Mutating a minibinder against the sensor protein TorS

The starting design is a 67-residue minibinder that rests two helices and a loop against a helical face of TorS, a sensor protein from Oceanospirillales. The target sequence may be just one domain of that protein.

Target: MEPVDFSVLDEFKELMGDEGEDEVRDLVALYLEDGPVQLEAMRSSLSSGDVETLKRAAHSFKSSCGNIGAIRLQGTCSELEQKAASGELGADCQTLITQAESSFAEVKAALGSYLAS

Starting design: PNIIREIIEILREALDSGDDPSDVSAPGVFRMILDIENDEDVDDPEDAELIRIAKDLIRELLRQVFR

Co-folded model of the target and the binder:
Amino acid sequence: MEPVDFSVLDEFKELMGDEGEDEVRDLVALYLEDGPVQLEAMRSSLSSGDVETLKRAAHSFKSSCGNIGAIRLQGTCSELEQKAASGELGADCQTLITQAESSFAEVKAALGSYLAS
Amino acid sequence: PNIIREIIEILREALDSGDDPSDVSAPGVFRMILDIENDEDVDDPEDAELIRIAKDLIRELLRQVFR
Repeated sequence: MEPVDFSVLDEFKELMGDEGEDEVRDLVALYLEDGPVQLEAMRSSLSSGDVETLKRAAHSFKSSCGNIGAIRLQGTCSELEQKAASGELGADCQTLITQAESSFAEVKAALGSYLAS
Repeated sequence: PNIIREIIEILREALDSGDDPSDVSAPGVFRMILDIENDEDVDDPEDAELIRIAKDLIRELLRQVFR
């Protein structure tokens, strides 16, 4: 599974018309700024046992990933949200957060290449 | 044109809720609107206006999702 489905950003760029290039750059910048914040919220809330914050952060980042086309990371966030909703804050959540951090690094690289092209 | 009106209603409801616009699949909406522009006769001024409204709402929704 590719880290980013770029048809999402391509369709957004086409939809926005003449400003599409600028709009995509702005959207990607917002996403890349938000990602570290959400990942840190997930990690800290897991450490403190804060189910509601973990669930909220996972849900929010899942949405952001889906709207940027980060399909694999979106799936990881969905699994994390489900674990948090059931109250399962064990080693599986630690693994999922580590996977999310790794996937975000891949997404960041892919988005950077996309904007440079 | 009834499809684009439905899209607009869904987008307005997501924005008005203020809770969680993430329930709206923006990528699916992009494709639907692009398909309408490519396949239908958009010379009708009313349809063209509805498409523009939908695009503005999508822009607003995405800014809410990304904070």

From the binder's second helix, Pro27, Phe30, Ile33 and Leu34 cover the target's Val8, Glu11, Phe12, Glu14 and Leu15. From its third, Leu62, Val65 and Phe66 lie across a stretch including target Leu27, Leu30, Tyr31, Ser64 and Asn67. Binder Arg31 and Arg59 form salt bridges with target Glu11 and Glu23, while the binder's loop residues Asp20 and Ser22 hydrogen-bond to target His59.

All structures here are computed, and every verdict on binding comes from a prediction about the interface, not a measurement. Each round mutates the reference, meaning the best design so far, and is compared with it.

1. What does Ser22Arg/Lys55Arg do to the starting design? The pair is predicted to be neutral. In the binder's loop, Arg22 hydrogen-bonds to target Ser60 and Ser63, where serine bonded to His59. Arg55 repeats the lysine's contacts with target Leu15 and Met16. One polar contact seems to be traded for others, and the reference stays.

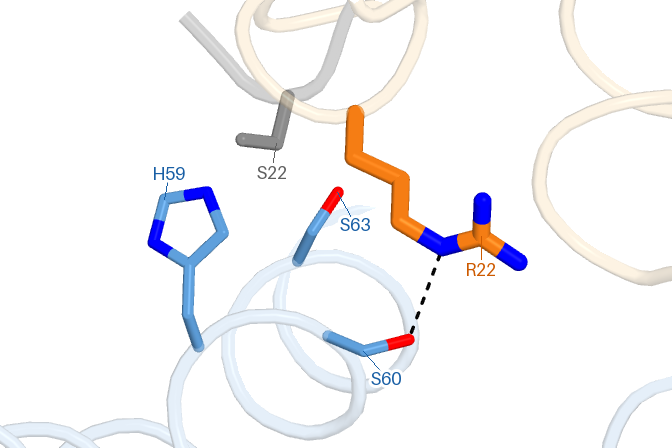
Ser22Arg beside target His59, Ser60 and Ser63, with the old side chain in gray, the new in orange and target residues in blue. Dashes in these pictures mark polar contacts in a single prediction; the description keeps to bonds found in a majority of the models.

2. How does Ser22Leu fare? It too is predicted to be neutral, and is not kept. Leucine lacks the hydroxyl that lets serine hydrogen-bond to target His59, but this variant's placement is too uncertain to say what it touches.

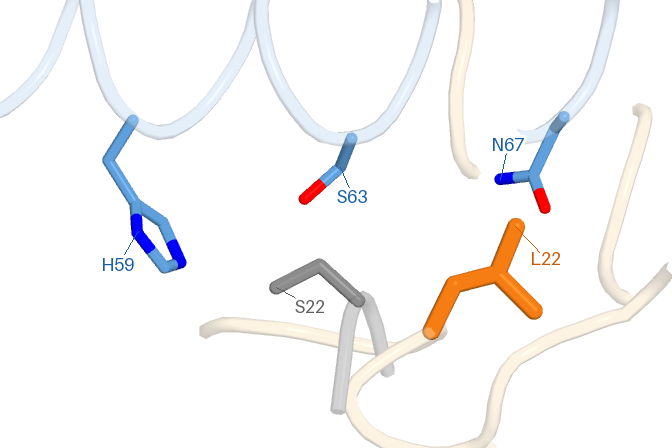
Ser22Leu with target His59, Ser63 and Asn67.

3. What comes of Arg59Glu/Leu62Lys/Arg67His? The prediction is deleterious, so the reference stands. No reliable pose emerges, leaving only the old contacts as a guide. Glu59 would face the like charge of target Glu23, and Lys62 would bring a charge against the nonpolar target Phe12 and Leu27. Either could be costly, whereas binder Arg67 only grazed the target.

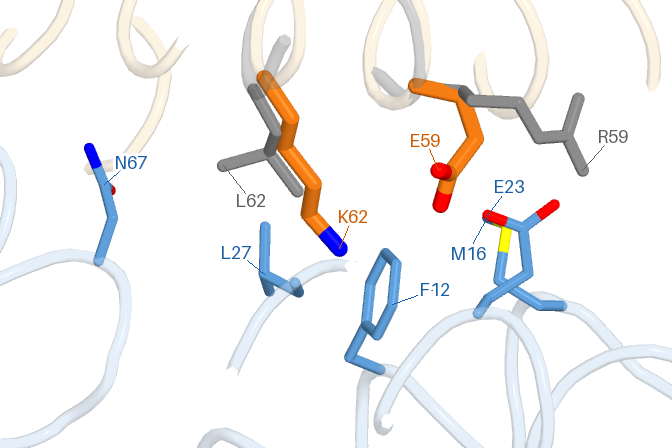
Leu62Lys and Arg59Glu, overlaid on the earlier pose, with target Phe12, Met16, Glu23, Leu27 and Asn67.

4. Does Val24Ala/Ala26Val change anything? The predicted effect is neutral, and neither mutation is retained. Binder position 24 gives up a faint contact with target Asn67, and Val26 only brushes that residue where alanine made a backbone hydrogen bond. Binder Ser22 also loses its bond to target His59, suggesting that these peripheral bonds count for little.

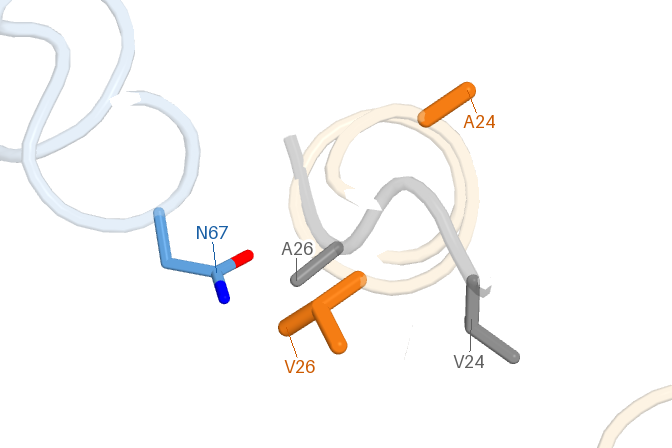
Ala26Val and Val24Ala near target Asn67.

5. What follows from Phe30Ile/Val65Ile? This pair is predicted to be strongly beneficial and becomes the reference. Binder Ile30 sits against target Glu11, Phe12 and Leu15, just as phenylalanine did, while Ile65 touches target Ser63 and Ser64 more lightly than valine. A compact branched side chain may fit position 30 better, but the contacts do not explain so large a gain, and neither mutation is tested alone.

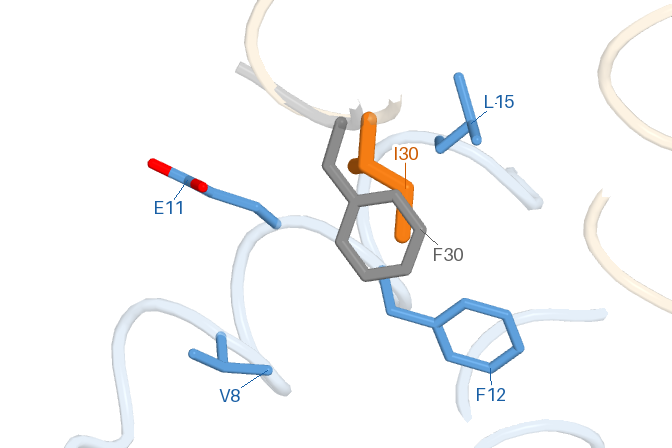
Phe30Ile among target Val8, Glu11, Phe12 and Leu15.

6. What about Leu34Lys, on the second helix? A neutral result is predicted, leaving the reference unchanged. Leucine lay against target Glu11, Glu14 and Leu15. Lysine keeps the Leu15 contact and forms a salt bridge with Glu14, which may offset the packing it gives up.

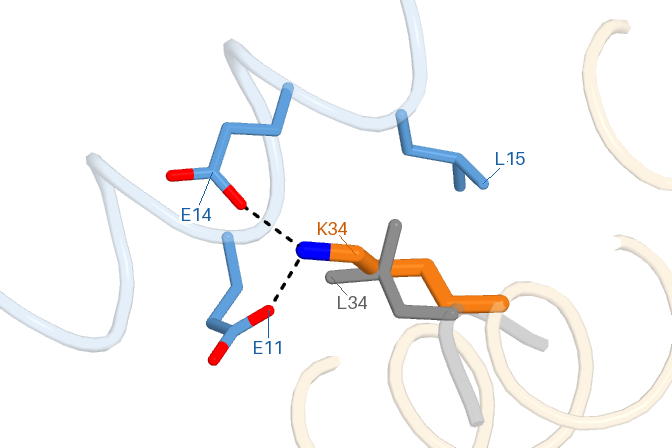
Leu34Lys with target Glu11, Glu14 and Leu15.

7. Where does Ala48Lys/Glu60Asp/Arg67Gln lead? The trio is predicted to be beneficial, and all three mutations are carried forward. Binder positions 48 and 60 have no lasting target contact before or after. The terminal Gln67 now grazes target Leu30, and binder Lys55 picks up target Met16. These small changes leave the gain largely unexplained.

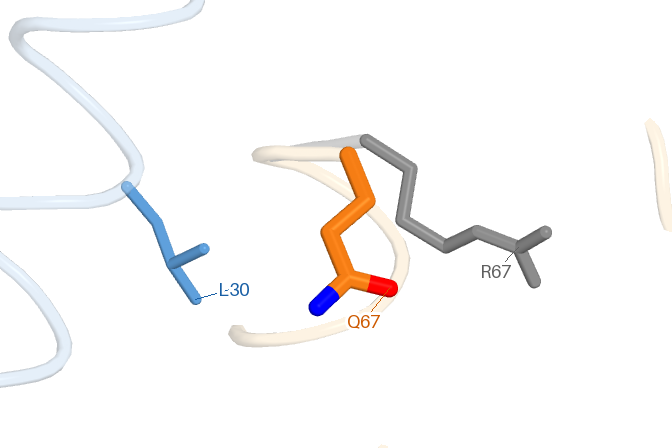
Arg67Gln near target Leu30.

8. How does Ser22Leu behave in this reference? Again it is predicted to be neutral and is set aside. Leu22 finds no stable partner, and both binder Ser22's and Asp20's hydrogen bonds to target His59 disappear. The loop's hold on that histidine appears dispensable.

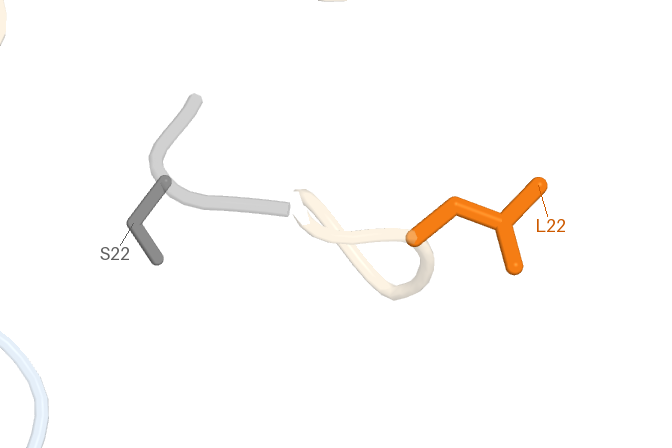
Ser22Leu, with the old binder overlaid on the new pose and no target residue near enough to draw.

9. What is the effect of Ile53Glu? The mutation is predicted to be neutral and is not adopted. This third-helix position stays clear of the target with either side chain, so the new charge has no evident partner there.

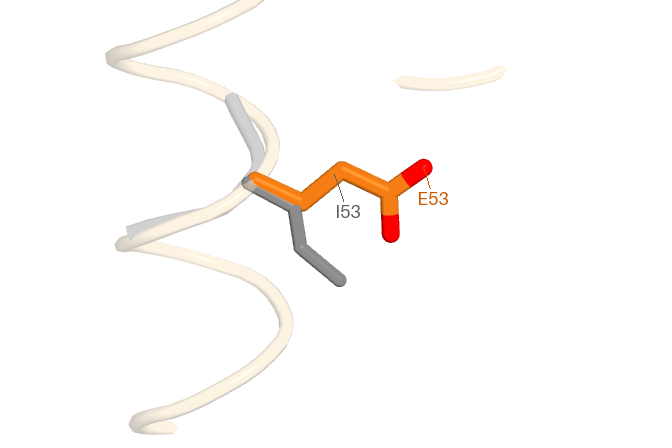
Ile53Glu, with no target residue close enough to show.

10. And Asp16Ala/Asn38Asp? The prediction is neutral, so the reference holds. A negative charge leaves the binder's first helix and another appears on its second, but neither position engages the target before or after.

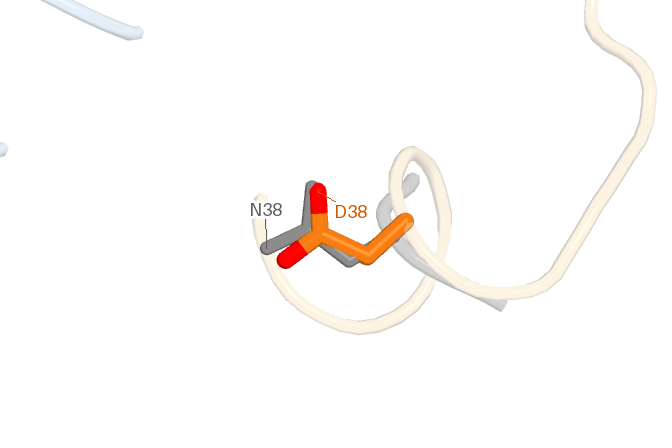
Asn38Asp, with no target residue in drawing range.

11. What happens with Ser22Leu/Arg63Phe? The combination is predicted to be beneficial and takes over as the reference. Binder Arg63 formed salt bridges with target Glu23 and Asp26 and touched Leu30. Phenylalanine gives up the bridges and lies against target Asp26, Leu27 and Leu30, while Leu22 makes no consistent contact. Since Ser22Leu alone was neutral in the same background, Phe63 is the likely cause, plausibly because covering nonpolar surface is worth more here than pairing exposed charges.

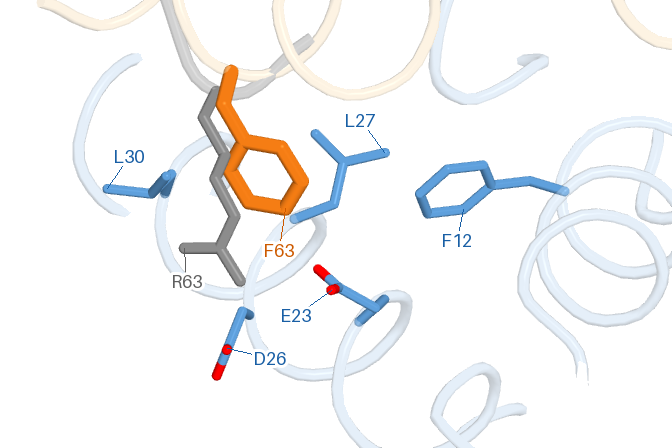
Arg63Phe with target Phe12, Glu23, Asp26, Leu27 and Leu30.

12. How does Ala26Val/Ile53Glu/Phe66Ala turn out? It is predicted to be deleterious and is dropped. Binder Phe66 spanned target Leu27, Leu30, Tyr31, Asp34 and Ser64, none of which alanine holds, and neighboring Ile65 lets go of target Ser63 and Ser64. Positions 26 and 53 show no change in contacts. The end of the third helix seems to loosen, though no single mutation can be blamed.

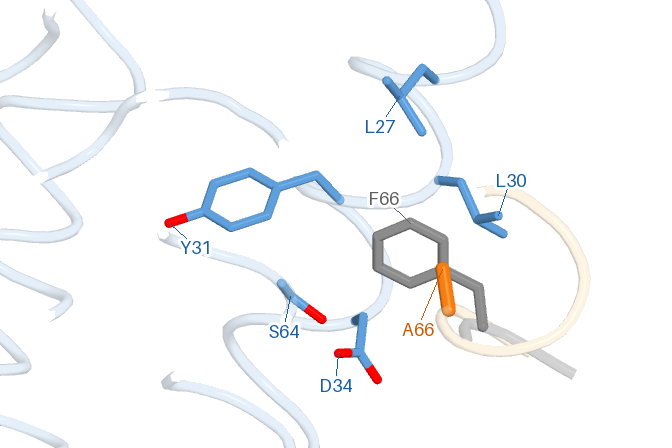
Phe66Ala with target Leu27, Leu30, Tyr31, Asp34 and Ser64.

13. What does Ile4Leu/Asp35Ala bring? A deleterious effect is predicted, and the reference remains. Neither binder position has a stable target contact, and the only loss is between binder Ile65 and target Ser63. The cause is unclear and may lie within the binder's own fold.

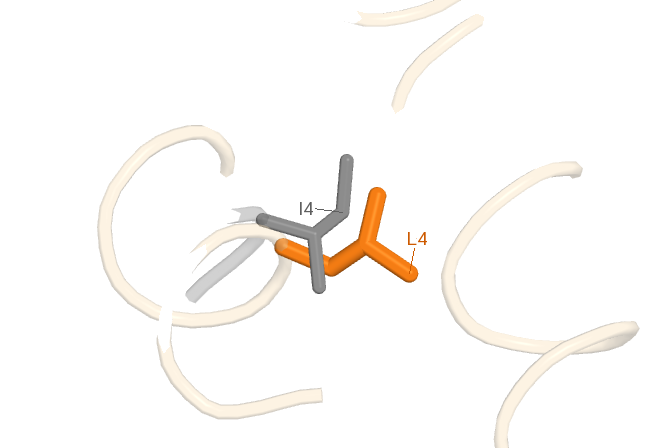
Ile4Leu, with no target residue near enough to appear.

14. What of Glu6Arg/Leu57Asp? These mutations are predicted to be deleterious and are discarded. Both lie away from the target. Binder Leu22 gains contacts with target His59, Ser60 and Ser63, while binder Phe66 loses target Asp34. Aspartate is a poor helix former and might unsettle the third helix, but the contacts give no clear answer.

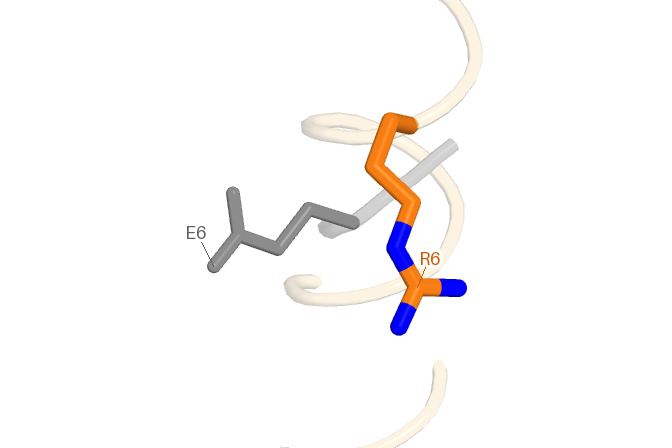
Glu6Arg, with the old binder overlaid on the new pose and no target residue within range.

15. What does Phe66Ala do by itself? Alone it is predicted to be neutral, and phenylalanine stays. Alanine keeps only target Leu30 from the ring's broad footprint, while binder Arg59 gains target Phe12. A wide contact can thus be expendable, perhaps because binder Phe63 also covers target Leu27 and Leu30. This mutation alone cannot account for round 12.

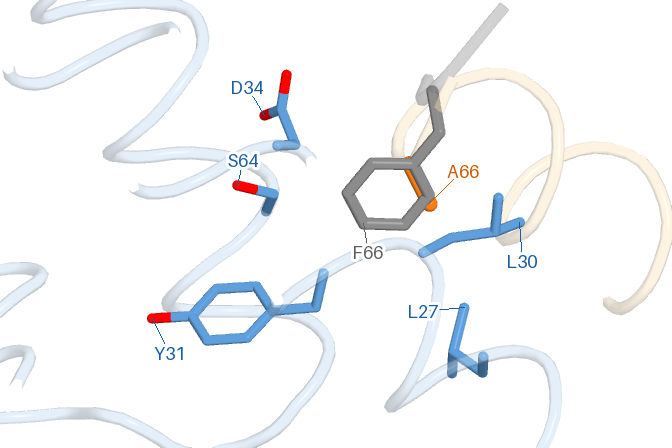
Phe66Ala beside target Leu27, Leu30, Tyr31, Asp34 and Ser64.

16. How does the interface respond to Arg59Gln/Leu62Val? The pair comes out neutral in the prediction and is not kept. Binder Gln59 still touches target Met16 and hydrogen-bonds to Glu23, and Val62 keeps leucine's contacts with target Phe12, Leu27 and Asn67. Unlike the mutations of round 3, these preserve a hydrogen-bond donor at 59 and a nonpolar side chain at 62, which may be why they are tolerated.

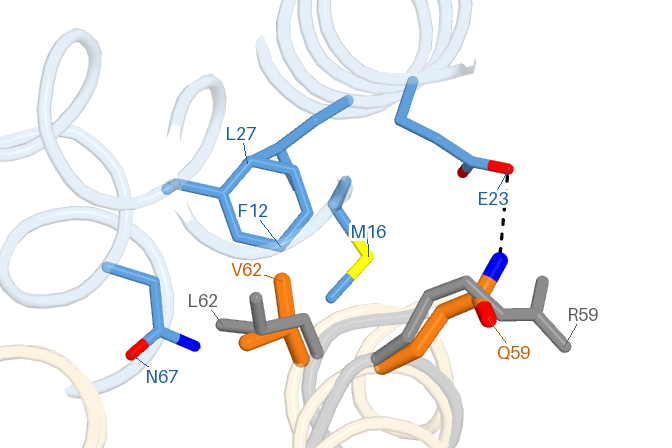
Leu62Val and Arg59Gln with target Phe12, Met16, Glu23, Leu27 and Asn67.

17. What results from Ile58Ala? It is predicted to be beneficial, giving a new reference. Either side chain only skims target Leu15, so the changes appear elsewhere. Binder Arg31 gains packing with target Glu11, binder Arg59 reaches target Phe12, and binder Leu62 makes a backbone hydrogen bond to target Asn67. Removing bulk may let the two binding helices settle more snugly.

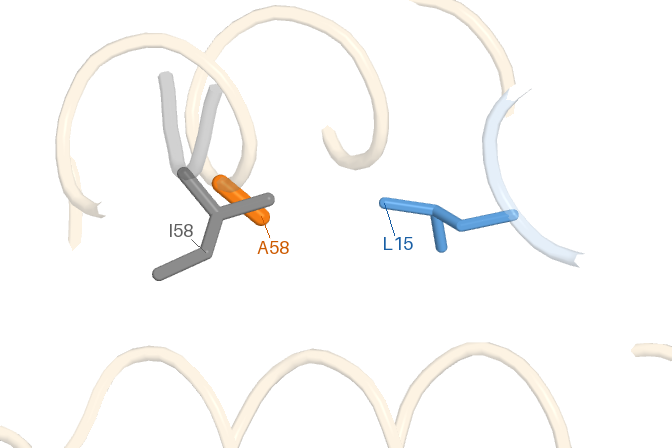
Ile58Ala next to target Leu15.

18. What is the outcome of Asn38Asp/Asp41Glu/Phe66Ala? The set is predicted to be strongly deleterious and is rejected. Binder positions 38 and 41 were off the interface, whereas Phe66 lay across the target's Leu27, Leu30 and Tyr31. The variant has no trustworthy pose. Asn38Asp and Phe66Ala each appeared in a neutral round, so the cause could be Asp41Glu, the combination, or a greater need for the ring once Ala58 is present.

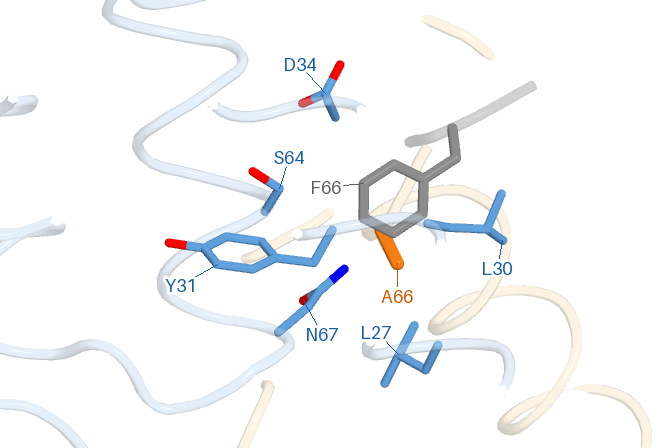
Phe66Ala, overlaid on the earlier pose, with target Leu27, Leu30, Tyr31, Asp34, Ser64 and Asn67.

19. How does Asp20Tyr/Ile30Tyr/Lys55Phe fare? The prediction is strongly deleterious, and the reference is retained. Binder Asp20 bonded to target His59, Ile30 sat against target Glu11, Phe12 and Leu15, and Lys55 touched target Leu15. With three aromatic rings in their place, the binder cannot be positioned reliably. Crowding around target Leu15 is plausible, but the mutations cannot be told apart.

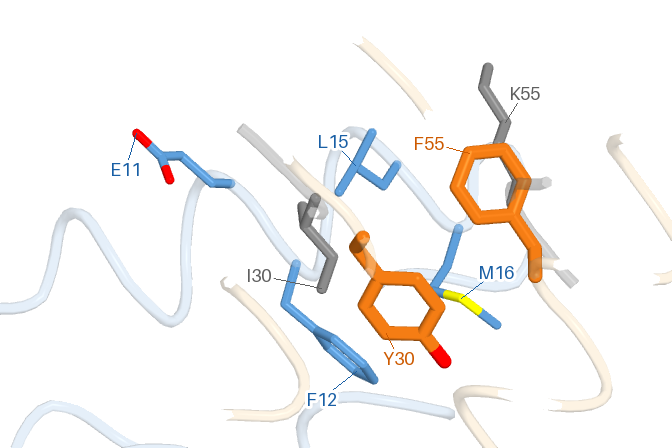
Ile30Tyr and Lys55Phe with target Glu11, Phe12, Leu15 and Met16.

The best design overall comes from round 17 and carries Ser22Leu/Phe30Ile/Ala48Lys/Ile58Ala/Glu60Asp/Arg63Phe/Val65Ile/Arg67Gln. Its interface is modelled with confidence and is predicted to be far better than the starting one.

Final design: PNIIREIIEILREALDSGDDPLDVSAPGVIRMILDIENDEDVDDPEDKELIRIAKDLARDLLFQIFQ

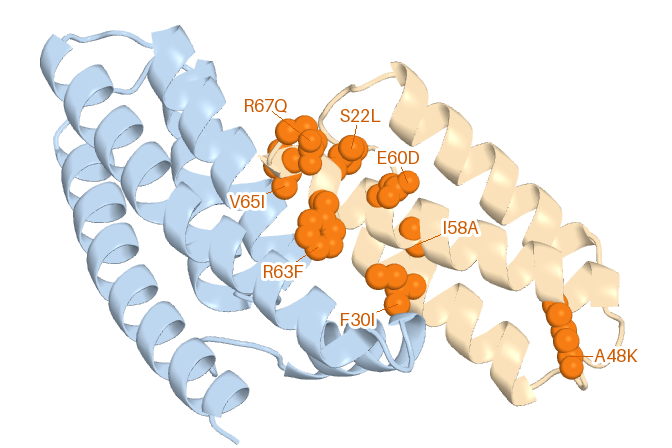
The final complex, with the target pale blue, the binder pale orange and side chains that differ from the start as orange spheres.

For this target, the predictions favor nonpolar cover over two neighboring patches. Binder Pro27, Ile30, Ile33 and Leu34 cover the one formed by target Val8, Phe12 and Leu15. Binder Leu62, Phe63 and Phe66 cover the one running from target Phe12 to Leu27, Leu30 and Tyr31, with binder Ile65 alongside. The preferred binder has aliphatic side chains at 30 and 62, an aromatic ring at 63 and a small residue at 58. Isoleucines at 30 and 65 are supported only as a pair. Phe66 is safer kept, since alanine is tolerated alone but appears in both deleterious combinations that alter this position.

At the rim, binder Arg31 and Arg59 complement target Glu11 and Glu23. Glutamine at 59 and lysine at 34 are tolerated, and the loop's hydrogen bonds to target His59 seem optional. With the caveat that each was tested alongside other mutations, the predictions discourage an acid facing target Glu23, a charge at binder position 62, and added aromatic bulk around target Leu15. They also favor care away from the interface, where mutations that never touch the target can still shift the predicted binding.